# Shaping a minibinder against a DUF1579 protein

Our starting design is a small helical protein of 63 residues, set against a DUF1579 domain-containing protein from Pseudomonadota.

The target sequence: MFDATVTDEHRWLAQLAGDWIIDDPDGTMEHPSPPWREHVDMVGEFWIAGVSTGEMPGGGAAETRITLGFDPARGRFVGSFIGSMMTYLWIYDGELDAGGTTLTLNADGPDLTDPSRMRHYRDVITIVSADERRFEGFFEADDGSWQRMMSLRYRRA

The starting binder: MKKFKVDVLKLLKSANSLDLFILVVYMLNQGVNFENPTDEDLEKLKEFLREHGYEPFIEYVKR

Co-folded model of the target and the binder:
């Protein structure tokens, strides 16, 4: 039997819907490129689908797509991520913190220095306010520690 | 000739830049080996870092 009941986790994902401007306020580079933008739609009441657009370094259009949902039978967030600059399909499995502000999305993918090897990653989404959220990317280092490699601010457009 | 590798994880942690992350992912998908980059790949990365005022903080690790 399919479970068609909208859960609090589905409603949490609905907070991601809308139009967003993406920047890297914690970045250390002096001349950042123009910000990326994301549009997020609900797909029914259970899913979000986001499309982000920007420019590749060196020119040319680029885009990414994220799909997120929640599987009540498993009690886990699920989803996928693709980008026009890569051929790897990222598959998410995640959980929300007890406070209901931070979603941690686990994924396995190619190591950024040796792509013949797989590594554990976390993409973390934090709701800061109705008009602001954070996106942080982490990898698990060889010593078991989690190292942040990206921190982005999403501001409602 | 000495070989260099790019400590791409150190770069990403230090820069915290979406554009640099996208460039790294793109280069990886094009077959770049940051453990043994070609001269062309290294210059592409250096040019990007230089353009964004970041070159002086990036070290290339000798193998």
């Amino acid at each position: 039997m399919f479970d068609a009941t909208v859960t609090d986790e589905h409603r949490w994902l609905a907070q991601l819907a809308g139009d967003w401007i993406i920047d890297d306020p914690d970045g250390t580079m002096e001349h950042p490129s123009p910000p990326w933008r994301e549009h997020v739609d609900m797909v029914g009441e259970f899913w979000i689908a986001g499309v982000s657009t920007g420019e590749m370094p060196g020119g040319g259009a680029a885009e990414t797509r994220i799909t997120l949902g929640f599987d009540p039978a498993r009690g886990r967030f699920v989803g996928s991520f693709i980008g026009s600059m890569m051929t790897y399909l990222w598959i998410y499995d995640g959980e929300l913190d007890a406070g209901g502000t931070t979603l941690t999305l686990n994924a396995d993918g190619p190591d950024l220095t040796d792509p013949s090897r797989m590594r554990h990653y976390r993409d973390v989404i934090t709701i800061v306010s109705a008009d602001e959220r954070r996106f942080e990317g982490f990898f698990e280092a060889d010593d078991g520690s989690w190292q942040r490699m990206m921190s982005l601010r999403y501001r409602r457009a | 000739m000495k070989k260099f590798k790019v400590d791409v994880l150190k770069l990403l942690k230090s820069a915290n830049s979406l554009d640099l992350f996208i460039l790294v992912v793109y280069m990886l998908n094009q077959g770049v080996n940051f453990e043994n980059p070609t001269d062309e790949d290294l210059e592409k990365l250096k040019e990007f870092l230089r353009e964004h005022g970041y070159e002086p903080f990036i070290e290339y690790v000798k193998r």

The binder's second helix lies across the middle of the site, against the target's Trp36, Met56, Pro57, Met85 and Met150. Its first helix reaches toward target Leu112 and Phe139, while its third and fourth meet the target loop around Met29. Every structure and binding effect here comes from computer prediction, and none has been measured. Mutations are always in the binder, and each variant is compared with the working design, the best so far.

## The approach to helix 2

We begin with Asn16→Gln, Leu18→Phe and Glu35→Ser, and this variant is expected to be a stronger binder. Gln16 trades contacts with target Asp26, Met150 and Ser151 for hydrogen bonds to Arg148. Phe18 keeps the leucine's contacts with target Trp36 and Leu152 and adds Met150, plausibly filling this hydrophobic patch better. Ser35 makes a backbone hydrogen bond to target Thr113. We cannot divide the credit, and all three enter the working design.

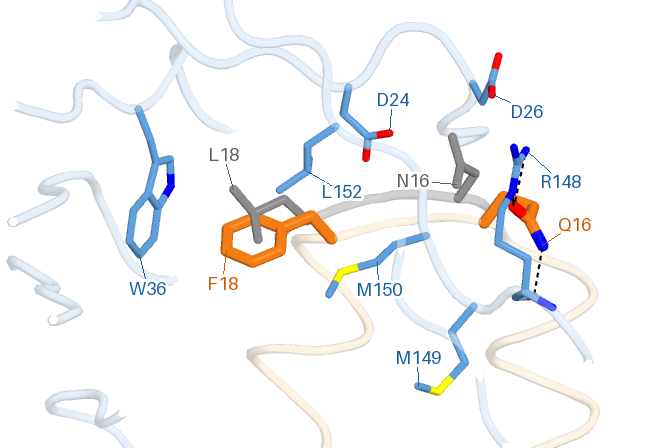
Asn16→Gln and Leu18→Phe near target Trp36, Arg148, Met150 and Leu152, with old side chains gray, new ones orange and target residues blue. These views use one predicted model apiece and draw its polar contacts as dashes; the text follows the consensus of the predictions, so the two can differ.

Next come Leu9→Phe, Ala15→Lys and Phe18→Glu. The expectation is a much weaker binder, with no reliable placement on the target. A likely cause is that Glu18 brings a charge to the hydrophobic patch the phenylalanine covered, though the other mutations may contribute.

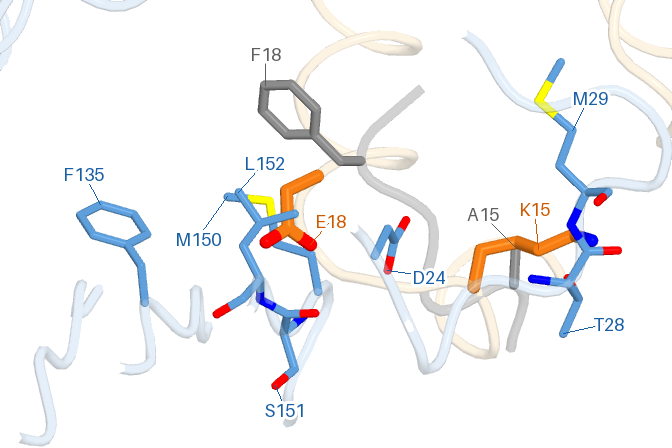
Phe18→Glu and Ala15→Lys, overlaid on the earlier pose, near target Asp24, Thr28, Met150 and Leu152.

With Gln16→Phe, Tyr26→Phe and Asn29→Asp, we expect far weaker binding, and the model cannot settle on a pose. Phenylalanine cannot reproduce the glutamine's side-chain hydrogen bonding to target Arg148. Asp29 also adds a charge where asparagine touched target Met85 and Met86. Either could matter.

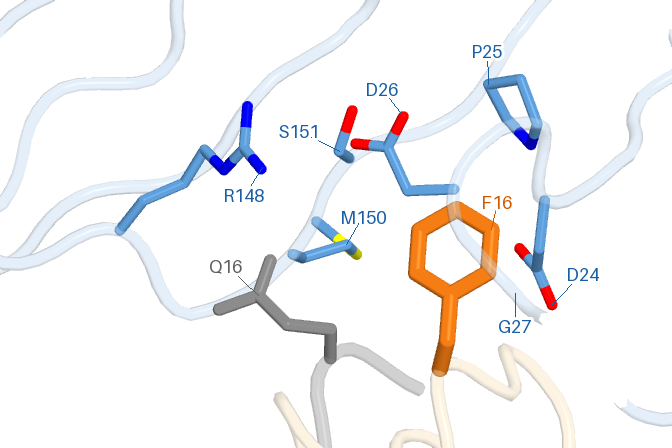
Gln16→Phe beside target Asp26, Arg148 and Met150.

The variant carrying Leu9→Ile, Tyr26→Leu and Leu28→Lys is expected to be a much weaker binder. Its position is uncertain, so we reason from the old contacts. Leu28 rested against target Leu112 and Pro115, nonpolar partners that probably suit lysine poorly. The branched isoleucine may also fit differently against target Phe139.

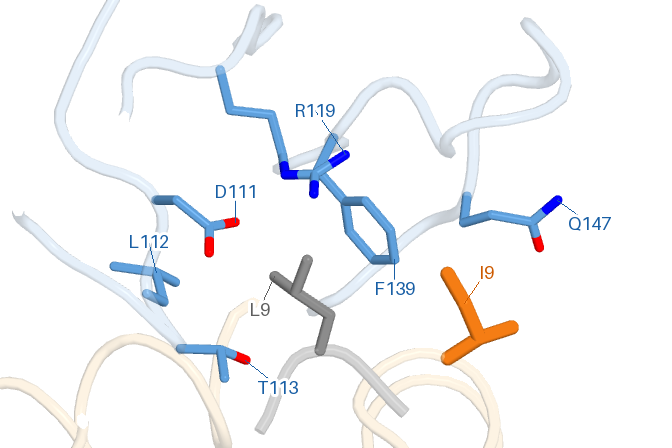
Leu9→Ile, overlaid on the earlier pose, near target Leu112, Arg119 and Phe139.

Now take Ser17→Pro, Phe34→Glu and Phe57→Leu. Predicted binding falls sharply, and no dependable complex emerges. Ser17 and Phe57 only grazed the target, while Phe34 leaned on target Thr113. Proline restricts the backbone, and losing phenylalanines might loosen the binder's own fold, but the contacts do not identify a cause.

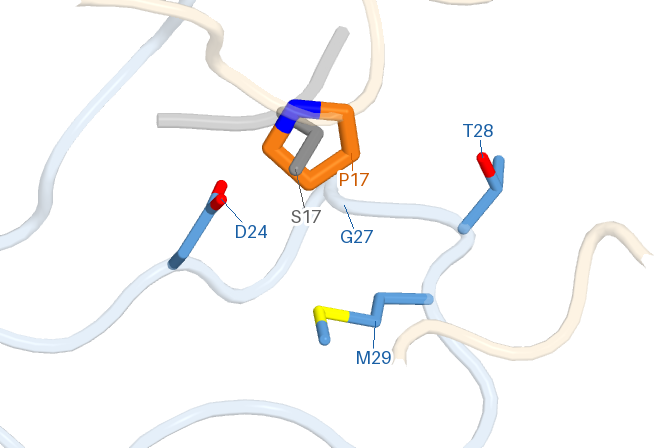
Ser17→Pro, overlaid on the earlier pose, near target Asp24, Gly27, Thr28 and Met29.

## Helix 3 and the flanking contacts

Val24→Leu, Asn29→Ser, His52→Tyr and Gly53→Arg together give what is expected to be a stronger binder. Tyr52 keeps the histidine's contact with target Met29 and adds Pro32, a natural partner for an aromatic ring. Arg53 forms a salt bridge with target Glu30. Ser29 hydrogen-bonds to the backbone of target Met85, replacing a bond to Thr87, while Leu24 makes no lasting contact. Elsewhere, Ser17 gains a backbone hydrogen bond to target Met149. We carry all four mutations forward.

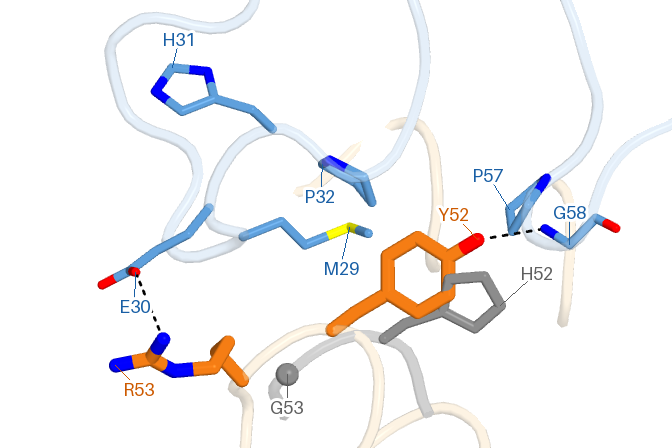
His52→Tyr and Gly53→Arg beside target Met29, Glu30 and Pro32.

What about Gln16→Leu with Phe34→Tyr? This pair is expected to bind far more weakly, and cannot be placed with confidence. Leucine is close to glutamine in size but lacks the amide that can bond to target Arg148. That is a plausible explanation, although the added hydroxyl at position 34, by target Thr113, is not ruled out.

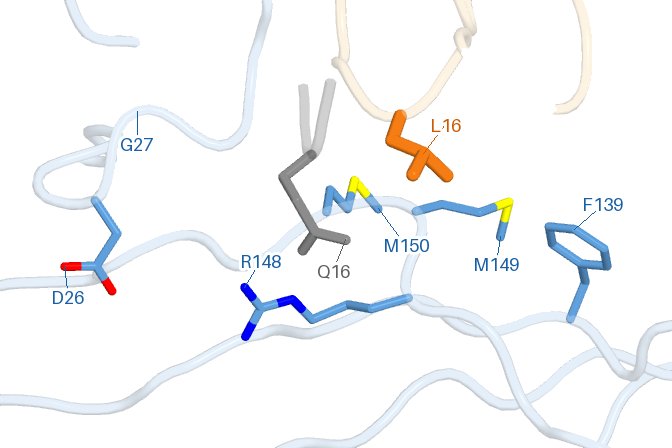
Gln16→Leu near target Arg148, Met149 and Met150.

For Leu9→Asn, Phe18→Gln and Ser35→Ala, the prediction is a much weaker binder. Gln18 retains target Leu152 but loses Trp36 and Met150. Asn9 keeps target Phe139 but lets go of Arg119, and Ala35 loses the backbone bond to Thr113. Several binder contacts with target Met29 also disappear. Polar amides seem poor substitutes for the hydrophobic side chains at 9 and 18.

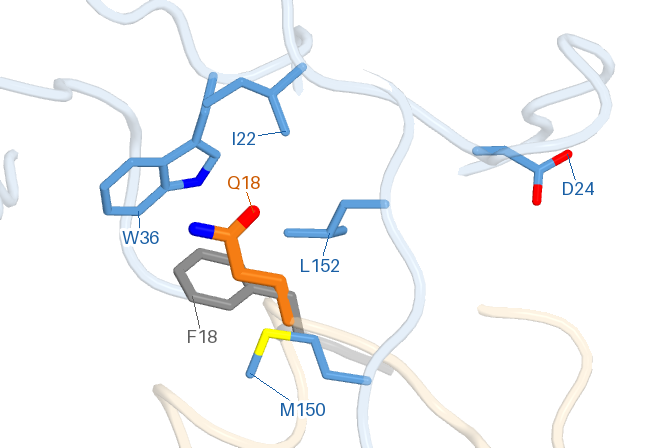
Phe18→Gln near target Trp36, Met150 and Leu152.

We then try Leu9→Trp, Tyr52→Leu and Tyr54→Val, and expected binding is essentially unchanged. The large tryptophan adds target Leu112, Thr113 and Tyr121 to the leucine's partners. Across the interface, Leu52 gives up target Pro32 while gaining a backbone bond to Thr28, and Val54 loses Met29. Gains and losses may cancel, and the working design stays as it is.

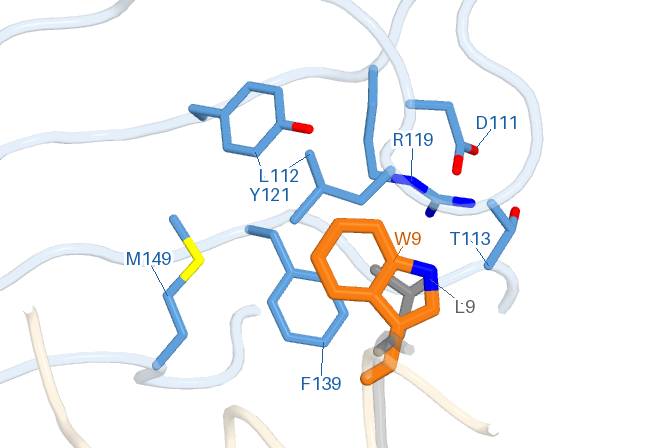
Leu9→Trp among target Leu112, Thr113, Arg119, Tyr121 and Phe139.

## Helix 2 and the methionine surface

Combining Gln16→Tyr with Ile22→Tyr yields a variant expected to be a far weaker binder. Tyr16 still touches target Arg148, but the hydrogen bonds are gone. Tyr22 leaves target Met56 and Pro57, keeps Met85, and reaches Trp36, Thr64 and Met86. The ring may be too large for the isoleucine's place, so finding new neighbours need not mean fitting better.

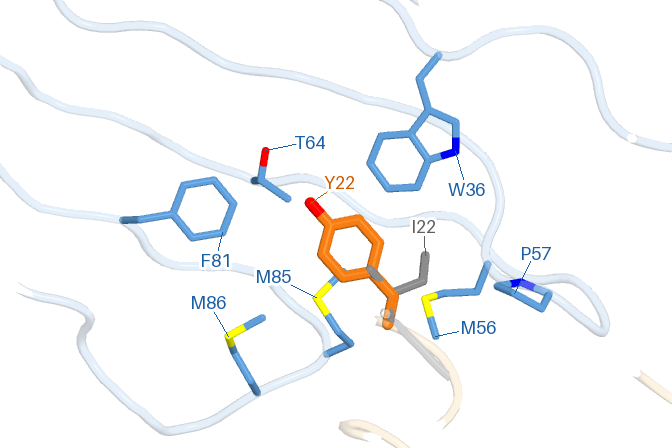
Ile22→Tyr among target Trp36, Met56, Pro57, Thr64, Met85 and Met86.

Phe21→Trp, Tyr26→Asp and Arg53→Gly come next, and here we expect a stronger binder. Trp21 keeps target Met149 and Met150 and exchanges Leu112 for Met86; flexible methionines can mould around a broad ring, which may help. Asp26 touches target Met56 and Met85, as the tyrosine did. Returning to Gly53 removes the salt bridge with target Glu30, so that pairing appears dispensable. All three join the working design.

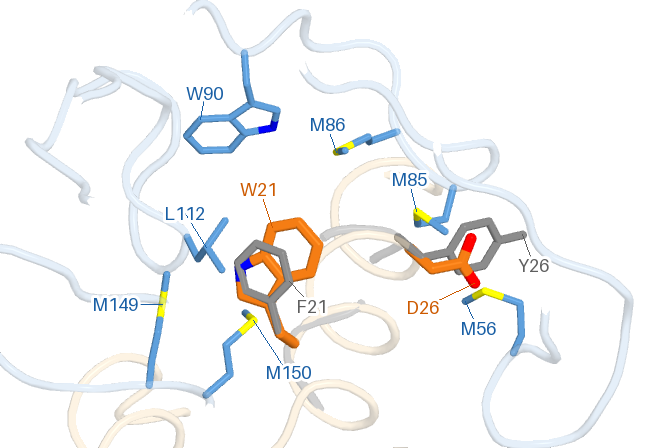
Phe21→Trp and Tyr26→Asp near target Met56, Met85, Met86, Met149 and Met150.

With Leu23→Phe and Glu47→Asp, the design is expected to become a stronger binder. Phe23 meets target Pro57, as the leucine did, and the binder's Tyr52 now reaches that proline too. Position 47 has no sustained target contact before or after. Aromatic rings gathering around the proline offer a reasonable explanation, though an indirect effect of Asp47 is possible. We keep both.

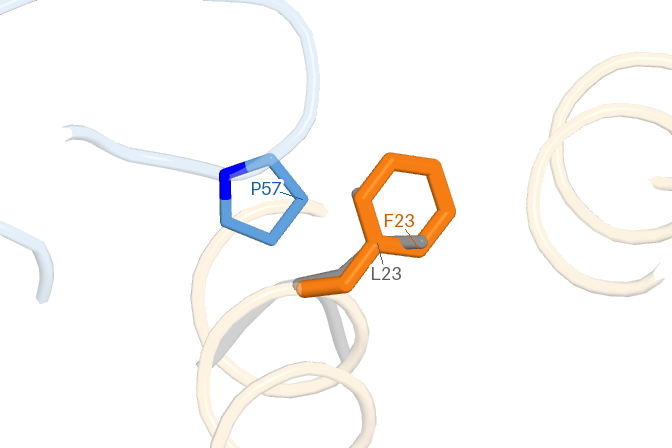
Leu23→Phe beside target Pro57.

Leu9→Asn, Trp21→Phe and Tyr54→Trp make up a variant expected to bind much more weakly. Phe21 swaps target Met86 back for Leu112, Asn9 again loses Arg119, and Trp54 stays on Met29. Elsewhere, binder Phe23 leaves target Pro57, and binder Asp19 loses its bond to His31. The result fits a preference for tryptophan at 21, but Asn9 could equally be responsible.

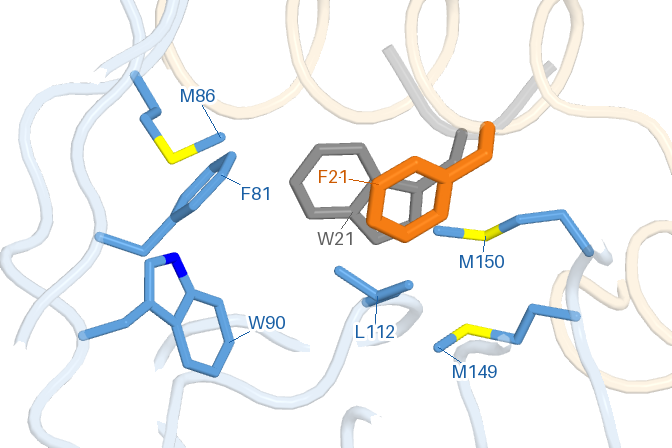
Trp21→Phe among target Met86, Leu112, Met149 and Met150.

## Helix 1 and the edges of the site

Now consider Val8→Tyr, Leu12→Ile and Phe23→Ala, for which a far weaker binder is predicted. Tyr8 holds target Thr113 but loses Leu112, which Ile12 picks up alongside Met149. Ala23 hardly reaches target Pro57. Removing the ring there is a plausible cost, and the altered packing of helix 1 may add to it.

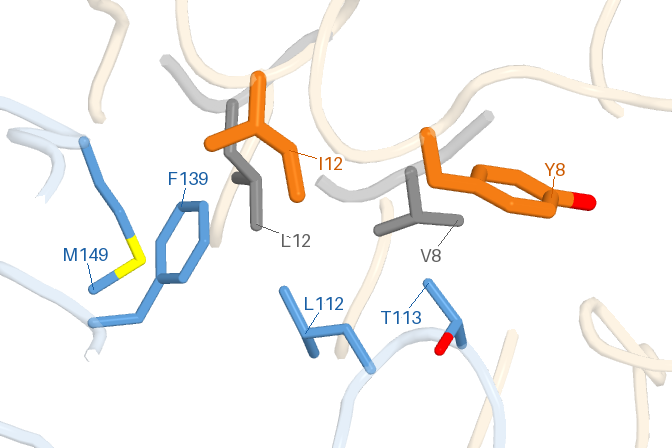
Leu12→Ile and Val8→Tyr near target Leu112, Thr113, Phe139 and Met149.

After Gln16→Gly, Phe18→Val and Val25→Leu, expected binding is much weaker, and the pose becomes unreliable. Glycine has no side chain to offer target Arg148, and valine is probably too short to span Trp36, Met150 and Leu152. The larger Leu25 might also crowd target Met85 and Met86.

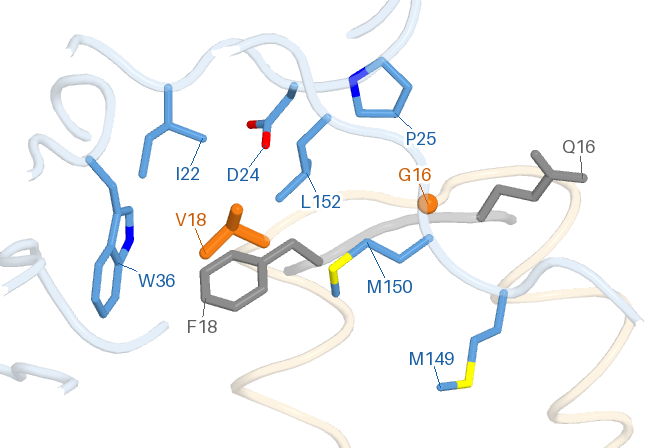
Phe18→Val and Gln16→Gly near target Trp36, Met150 and Leu152.

The variant with Val8→Gln, Phe48→Trp and Tyr52→Asn is expected to be a considerably weaker binder. Gln8 keeps the valine's partners and adds a hydrogen bond to the backbone of target Leu112, while Trp48 remains on Pro57. The visible loss is at 52, where asparagine gives up target Pro32 and Pro57 and merely brushes Glu30 and His31. Those prolines probably favor a larger, less polar partner.

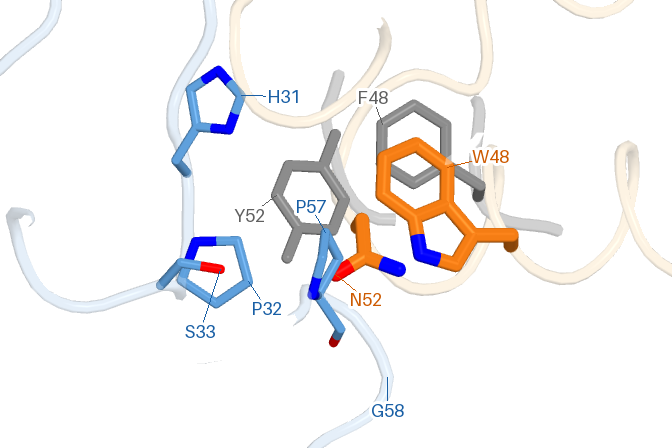
Tyr52→Asn and Phe48→Trp near target His31, Pro32 and Pro57.

Leu9→Arg, Gln16→Tyr and Phe18→Leu lead to a steep drop in expected binding, without a trustworthy pose. Arg9 would put a positive charge beside target Arg119, and Tyr16 removes the amide facing Arg148. Leucine at 18 was compatible with the starting pose, so it seems unlikely to explain the whole loss.

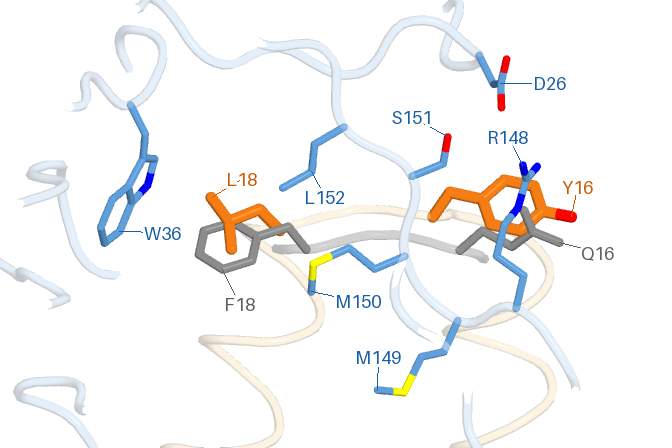
Gln16→Tyr and Phe18→Leu near target Trp36, Arg148, Met150 and Leu152.

With Phe4→Asn, Asp26→Leu, Leu28→Glu and Ser35→Thr, we expect a far weaker binder, whose placement is unresolved. Glu28 brings a charge to target Leu112 and Pro115, echoing the earlier lysine. But both variants also put leucine at 26, near target Met56, so we cannot separate these positions. Phe4 had no regular target contact, and Ser35 bonded to the backbone of target Thr113; those mutations may matter too.

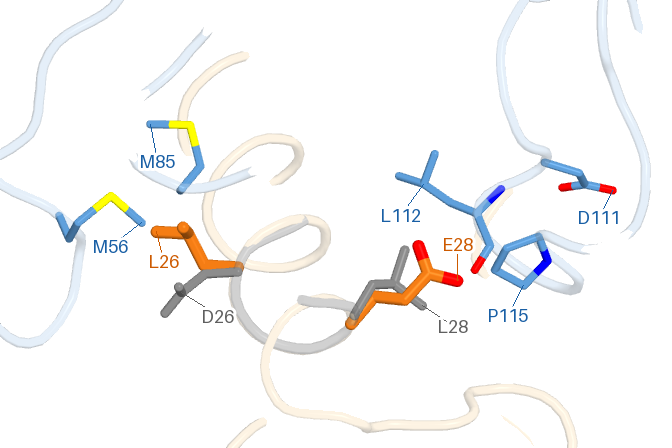
Leu28→Glu and Asp26→Leu, overlaid on the earlier pose, near target Met56, Leu112 and Pro115.

## The interface as a whole

The best design overall is the one completed by Leu23→Phe and Glu47→Asp. It is expected to be a much stronger binder than the start, and its modelled interface is confident.

Its sequence: MKKFKVDVLKLLKSAQSFDLWIFLVDMLSQGVNFSNPTDEDLEKLKDFLREYGYEPFIEYVKR

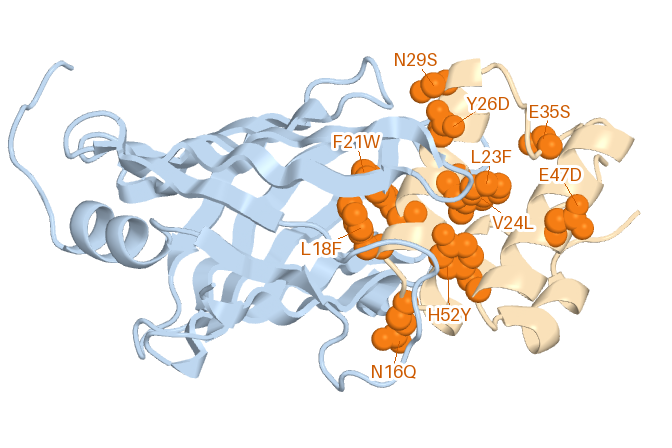
The final complex, with the target pale blue, the binder pale orange and side chains that differ from the start as orange spheres.

So what does this target want? Mutations always came in groups, so individual preferences are inferences. The predictions favor a hydrophobic face on helix 2: Phe18 against target Trp36, Met150 and Leu152, Trp21 among the methionines, and compact Ile22 and Val25 beside them. They favor aromatic rings at binder positions 23, 48 and 52 around target Pro57, with Tyr52 also covering Pro32.

On the other flank, the predictions favor binder Val8 and Leu28 against target Leu112, and Leu9 against Phe139, where tryptophan also appears tolerable. Polar side chains have their own places: Gln16 bonds to target Arg148, Ser29 and Ser35 bond to the target backbone, and Asp26 is accommodated beside Met56.

The predictions argue against charged or polar residues at binder positions 9 and 18, and probably against charge at 28. They also disfavor replacing Gln16 with a hydrophobic residue or glycine, enlarging Ile22 to tyrosine, and cutting the rings at 23 and 52 down to alanine or asparagine.